The binder covers a patch of the target where two helices and the loop between them lie beside the end of another helix. The target is an XRE family transcriptional regulator from Actinomycetota, or possibly one domain of it.

Target sequence: MPTRPSQNDPERVSAWAAHRRTVGDNIRRLRISCGLTQEALALQSGVTRNVLLAVEHGRRGLLYERLFDIADALGVPASRLLDSHNESGEGLRTADSGDSAQPL

Starting minibinder, 93 residues: SNEMRRLIYFLQRQLRRMSGEKAQIGRVQARVALKLYEYFEASGGRDRTLLRHLENMVRFMYRSFKKGPKKKDLEVIRIAREMIRALKRIRNQ

This is the structural model for those sequences.
């Protein structure tokens, strides 16, 4: 099997951490919008409370199958958990072009 | 007895007939409510933390539906109020 020679590029590793934060933040925001405690979501999704806590804080990733379990428990498509367009902290740009950035 | 289960099933039936984001969130909440209550029953009524989780979610739903309510929201609000009353009775046992 081929091996990826540059898989540990520092910029790539930083991106992985940002992805974990994005997914964790999305899960947390959706859970709170439904009025669910972490225990309630854990029971509904089958993901343990300790795992869910770590995922929400960006400290660990999930197997993609568990993303579907969580999305189903929250009543959203799994793509909603992966949406990177709402990442905070890049802040580079401009809120003044909201209409062109959000045609929908 | 099964007062809470009946209220949850009635809630699910009402929410199934409704559209919109509140109704979609409410349907998630009703599914979770059933699972929390089933776990509470399976504990022989001993895991009272599950009742707290359930009450928090029902109060959240109640407040959400009371904001600018439409006619069909009124039945959800009524059921949520009855669920809160039932939870208080169970808590006092």
């Amino acid at each position: 099997m081929p091996t990826r020679p540059s898989q540990n590029d520092p910029e790539r590793v930083s991106a992985w951490a940002a992805h974990r934060r994005t997914v964790g933040d999305n899960i947390r925001r959706l859970r709170i919008s439904c009025g669910l405690t972490q225990e309630a979501l854990a029971l509904q999704s089958g993901v343990t409370r300790n795992v869910l806590l770590a995922v929400e804080h960006g400290r660990r990733g999930l197997l993609y199958e568990r993303l579907f379990d969580i999305a189903d428990a929250l009543g959203v498509p799994a793509s909603r958990l992966l949406d990177s367009h709402n990442e905070s902290g890049e802040g580079l740009r401009t809120a003044d072009s909201g209409d062109s950035a959000q045609p929908l | 007895s099964n007062e809470m289960r009946r209220l949850i099933y009635f809630l699910q039936r009402q929410l199934r007939r409704m559209s919109g984001e509140k109704a979609q969130i409410g349907r998630v909440q009703a599914r979770v409510a059933l699972k929390l209550y089933e776990y509470f029953e399976a504990s022989g009524g001993r895991d009272r933390t599950l009742l707290r989780h359930l009450e928090n979610m029902v109060r959240f739903m109640y407040r959400s539906f009371k904001k600018g309510p439409k006619k069909k929201d009124l039945e959800v609000i009524r059921i949520a109020r009855e669920m809160i009353r039932a939870l208080k009775r169970i808590r006092n046992q």

The binder's second helix runs across target C34, L36, A40, L43 and Q44 and reaches D72 and L74, while its third helix covers target S33 through T37 and E39. All structures and binding effects here are model predictions, so experiments might show otherwise. Each round mutates the parent, meaning the best design so far.

## Round 1: Q29V

Q29V, in the binder's second helix, is expected to reduce affinity sharply. The parent's glutamine rests against target C34 and hydrogen-bonds to its backbone, whereas the variant cannot be placed reliably on the target. Valine's short, nonpolar side chain cannot make that bond, which probably explains the loss.

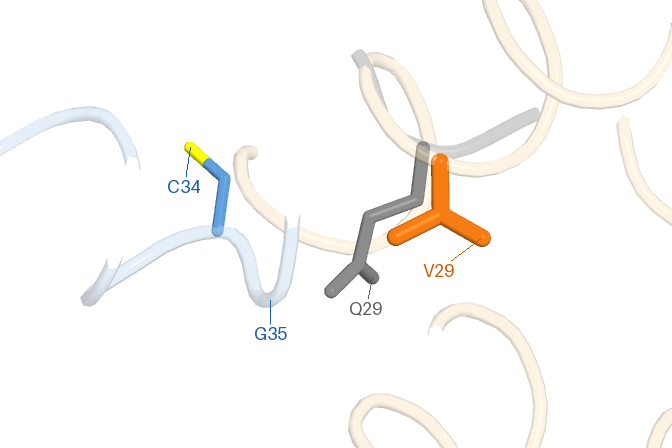
Q29V overlaid on the parent's pose, with the old side chain gray, the new one orange, and target C34 and G35 blue. In every panel, a dashed line is a polar contact in that particular model; a bond that most other predictions lack is treated as absent in the text.

## Round 2: M57W

With M57W, in the third helix, affinity is expected to fall steeply. Methionine contacts target L36; with tryptophan, no convincing complex emerges. Both are hydrophobic, but the rigid double ring may be too large to fit against the target's loop.

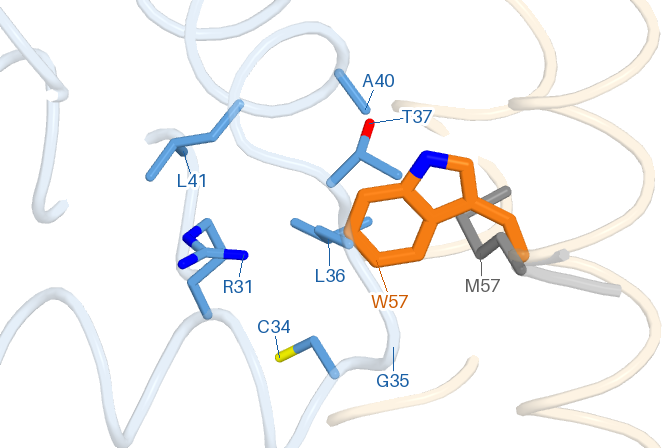
M57W overlaid on the parent's pose, near target G35, L36 and T37.

## Round 3: V28M

The second-helix mutation V28M is expected to reduce affinity greatly. Valine sits against target L74, and the longer methionine leaves the binding mode uncertain. This hydrophobic contact seems to suit a compact side chain.

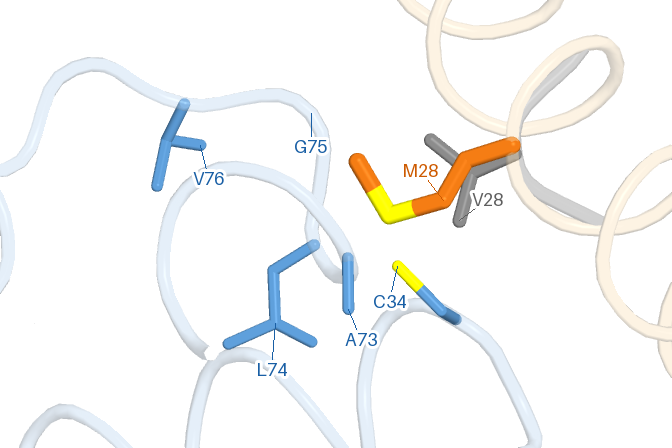
V28M overlaid on the parent's pose, near target A73, L74 and G75.

## Round 4: I25K and V28G

Combining I25K and V28G in the second helix brings a large predicted drop in affinity. Binder I25 and V28 meet target C34 and L74 respectively, but the variant has no dependable placement. Lysine adds charge at a nonpolar contact, while glycine removes a side chain and can loosen a helix. Either or both could be responsible.

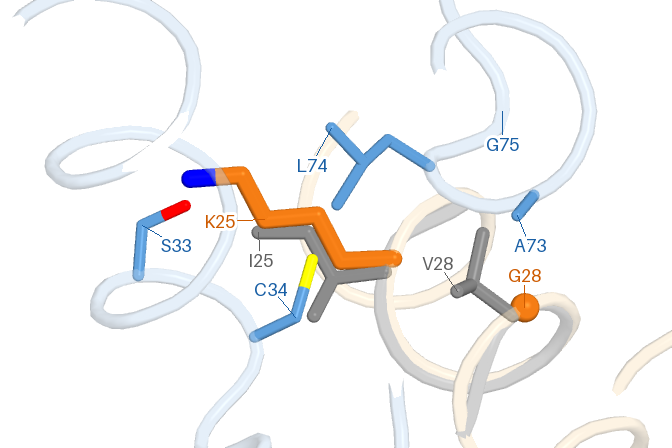
I25K and V28G overlaid on the parent's pose, near target C34 and L74.

## Round 5: V32Y

V32Y, midway along the second helix, is expected to reduce affinity substantially. Valine nestles against target L36 and Q44, whereas the tyrosine variant does not dock convincingly. A bulky ring here may hold the surfaces apart.

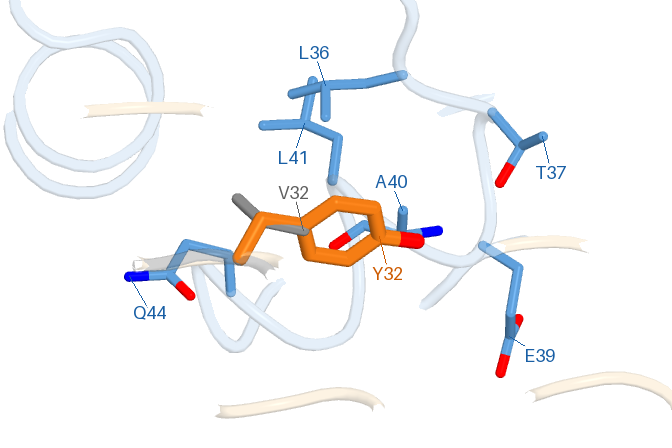
V32Y overlaid on the parent's pose, near target L36, A40 and Q44.

## Round 6: T49R and M57L

Together, T49R and M57L in the third helix are expected to enhance affinity greatly. Binder T49 has no consistent partner, but the longer, positively charged arginine forms a salt bridge with target E39. Leucine keeps methionine's contact with target L36 using a less flexible side chain. Both could help, and neither is tested alone. This variant becomes the parent.

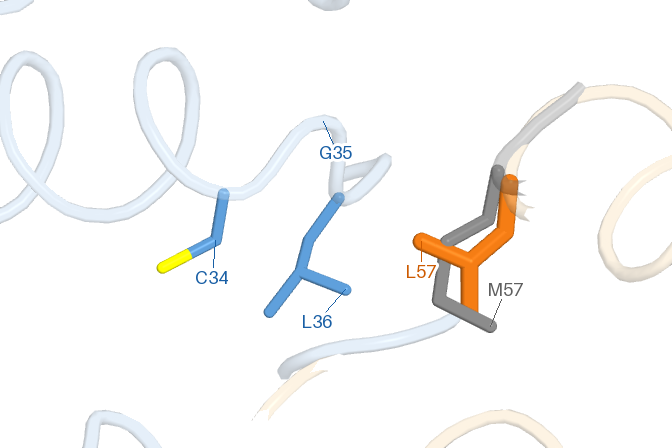
M57L, with the old binder overlaid on the new pose, near target C34, G35 and L36.

## Round 7: I25Y

I25Y, in the second helix, is expected to reduce affinity. In this parent, isoleucine touches target C34 and L92; tyrosine touches S33 and C34 instead. Farther away, binder L36 loses contact with target A40, and binder H53 loses its hydrogen bond to target T37. The ring may be shifting the whole binder.

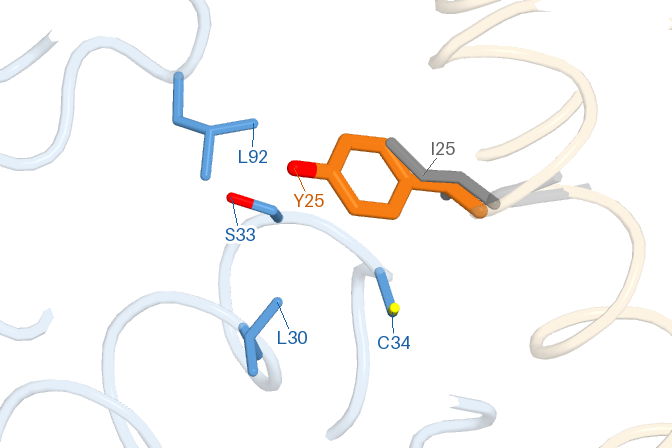
I25Y near target S33, C34 and L92.

## Round 8: L57F

For L57F, in the third helix, the prediction is much lower affinity. Leucine lies against target L36, while phenylalanine yields no trustworthy bound arrangement. Alongside the tryptophan result, this suggests too little room for an aromatic ring.

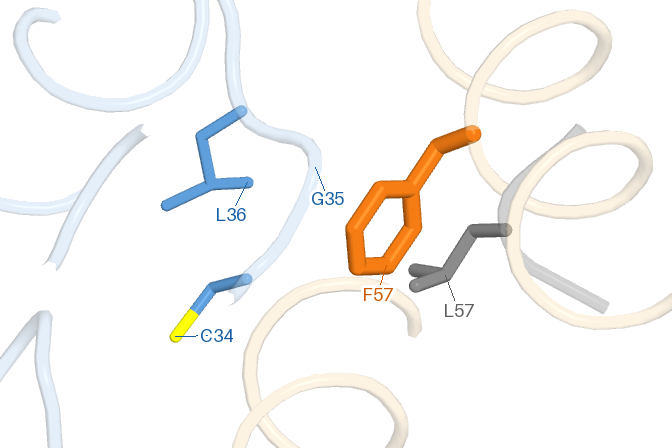
L57F near target C34, G35 and L36.

## Round 9: Y39H

Y39H, late in the second helix, is expected to enhance affinity. Histidine keeps tyrosine's contact with target L43, and binder K35 and L36 now reach that leucine too. The smaller ring may let the helix settle closer. The mutation is carried forward.

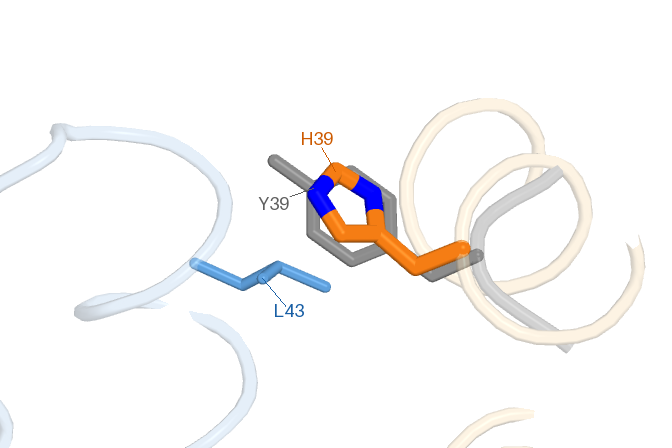
Y39H beside target L43.

## Round 10: R31F

Making R31F in the second helix is expected to reduce affinity severely. Arginine donates a hydrogen bond to the backbone of target D72, near a helix end where carbonyl groups tend to be exposed. Phenylalanine's side chain has no donor, which may be why the variant's position on the target is unresolved.

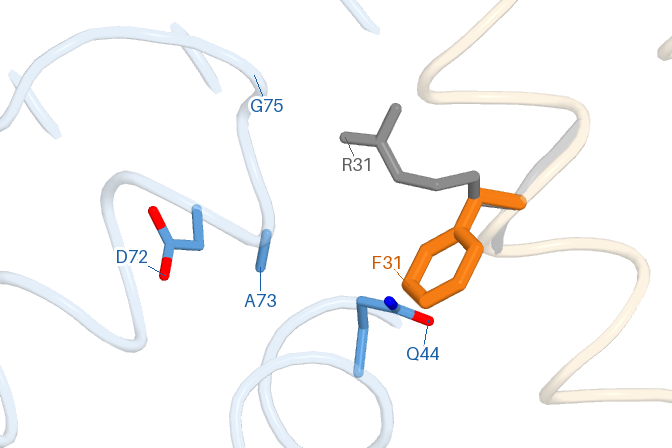
R31F overlaid on the parent's pose, near target Q44, D72 and A73.

## Round 11: N56L

Predicted affinity rises with N56L, in the third helix. Asparagine makes no lasting contact and leucine only grazes target T37, so the contacts do not explain the gain. Leucine's greater tendency to form helices might contribute. This variant takes over as parent.

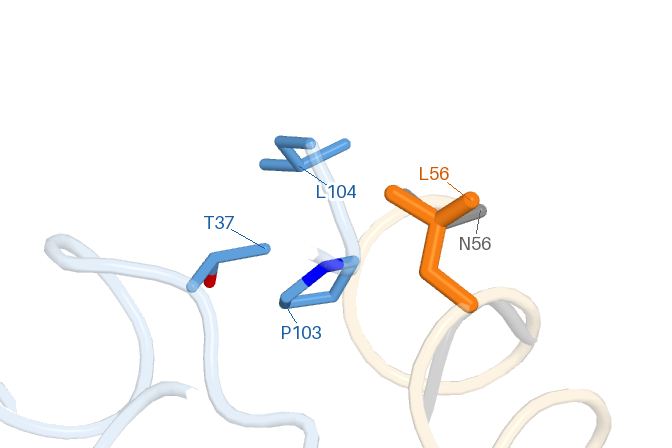
N56L, with the old binder overlaid on the new pose, near target T37, P103 and L104.

## Round 12: R31M

R31M, in the second helix, is expected to reduce affinity by a wide margin. Methionine leans against target Q44, but the hydrogen bond to the target D72 backbone is gone. Since both a flexible chain and a ring fare badly here, the missing polar group is the likely cause.

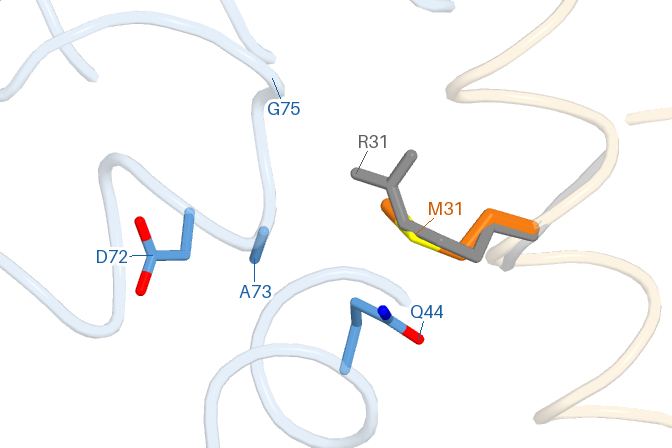
R31M near target Q44 and D72.

## Round 13: H53K

The third-helix mutation H53K is expected to reduce affinity strongly. Histidine touches target T37 and E39 and hydrogen-bonds to T37. Lysine retains only the E39 contact, and binder L36 also parts from target L43. A positive charge near the glutamate apparently cannot replace histidine's shape and hydrogen bond.

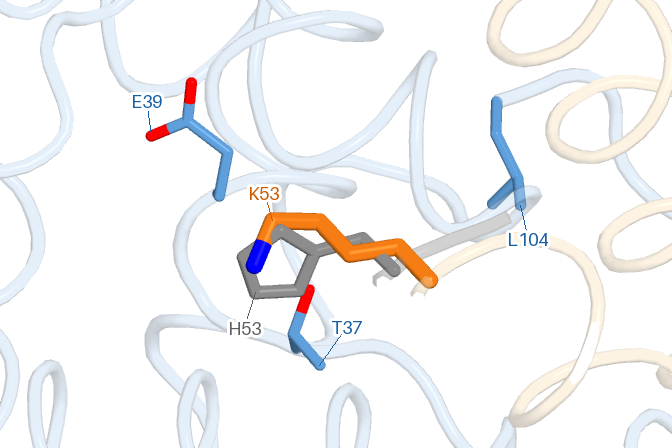
H53K near target T37 and E39.

## Round 14: Y9R

Y9R, in the first helix, is expected to leave affinity about the same. Neither side chain engages the target consistently, which probably explains why such different chemistry is tolerated. The parent keeps Y9.

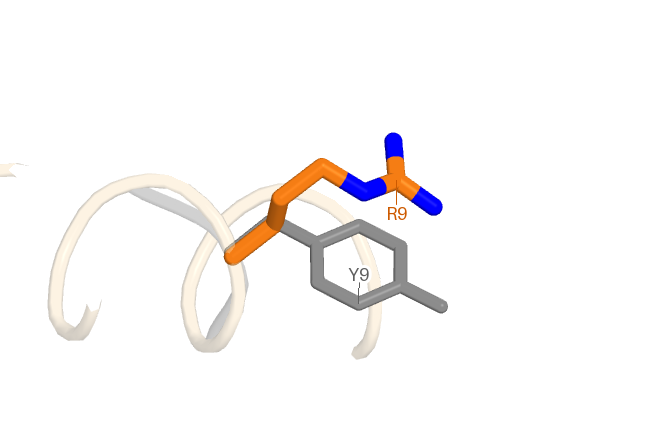
Y9R, with no target residue close enough to be drawn.

## Round 15: V28A and K35L

Pairing V28A with K35L in the second helix lowers predicted affinity drastically. In the parent, V28 meets target L74 and K35 lies along target L43 and Q44; the variant has no reliable binding mode. Alanine may be too short, and branched leucine may fit less well than slender lysine, but their effects cannot be separated.

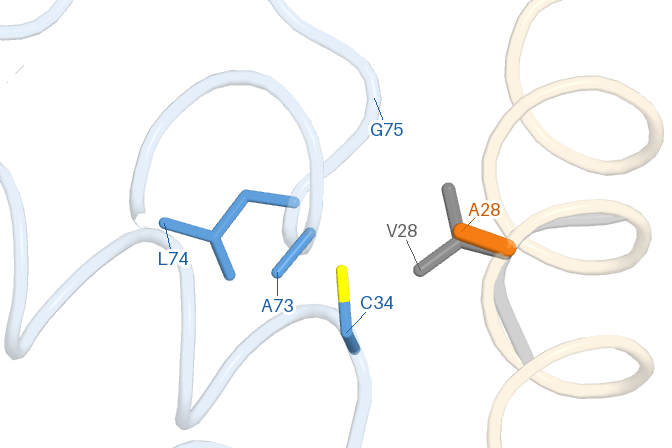
V28A overlaid on the parent's pose, near target A73, L74 and G75.

## Round 16: L57N

L57N, in the third helix, is expected to reduce affinity greatly. Asparagine only brushes target L36, where leucine sits firmly. Binder Q29 also stops packing against target C34, and binder F60 loses target S33. Asparagine is close to leucine in size, so its polarity is the likelier problem.

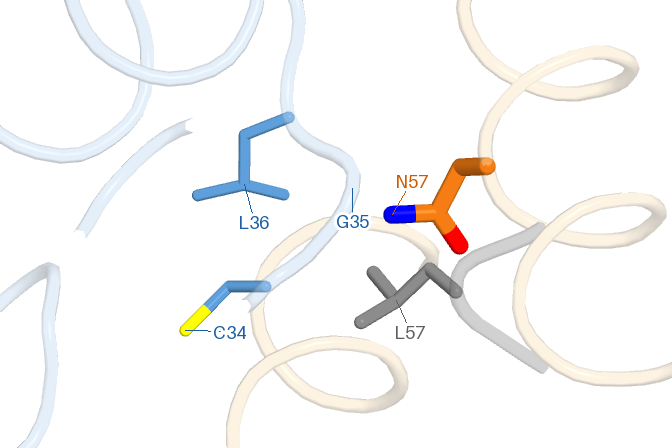
L57N near target C34, G35 and L36.

## What the predictions favor

The best design is the round 11 variant, carrying Y39H, T49R, N56L and M57L. Its interface is modelled with confidence, and its predicted affinity is far higher than the starting design's.

Final sequence: SNEMRRLIYFLQRQLRRMSGEKAQIGRVQARVALKLYEHFEASGGRDRRLLRHLELLVRFMYRSFKKGPKKKDLEVIRIAREMIRALKRIRNQ

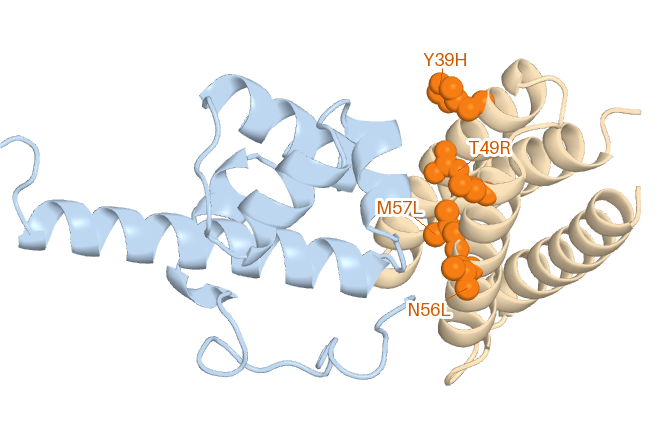
The final complex, with the target pale blue, the binder pale orange, and side chains that differ from the start as orange spheres.

On the binder's second helix, the predictions favor modestly sized hydrophobic residues: I25 against target C34, V28 against target L74, and V32 against target L36 and Q44. Among them sit two hydrogen-bonding side chains, Q29 and R31, which reach the target backbone at C34 and D72. Binder K35, L36 and H39 gather around target L43, with histidine preferred to tyrosine.

On the third helix, they favor an aliphatic residue such as L57 against target L36, H53 hydrogen-bonded to target T37, and R49 paired with target E39, although the benefit of R49 is seen only together with L57. Leucine is preferred to asparagine at binder position 56, for unclear reasons. Binder F60 covers target S33 through G35, but no alternative is tested.

The predictions argue against larger side chains at binder positions 25, 28 and 32, aromatic rings or a polar amide at 57, lysine at 53, and nonpolar replacements at 29 and 31. This surface appears to reward closely fitting hydrophobic side chains with well-placed hydrogen bonds beside them.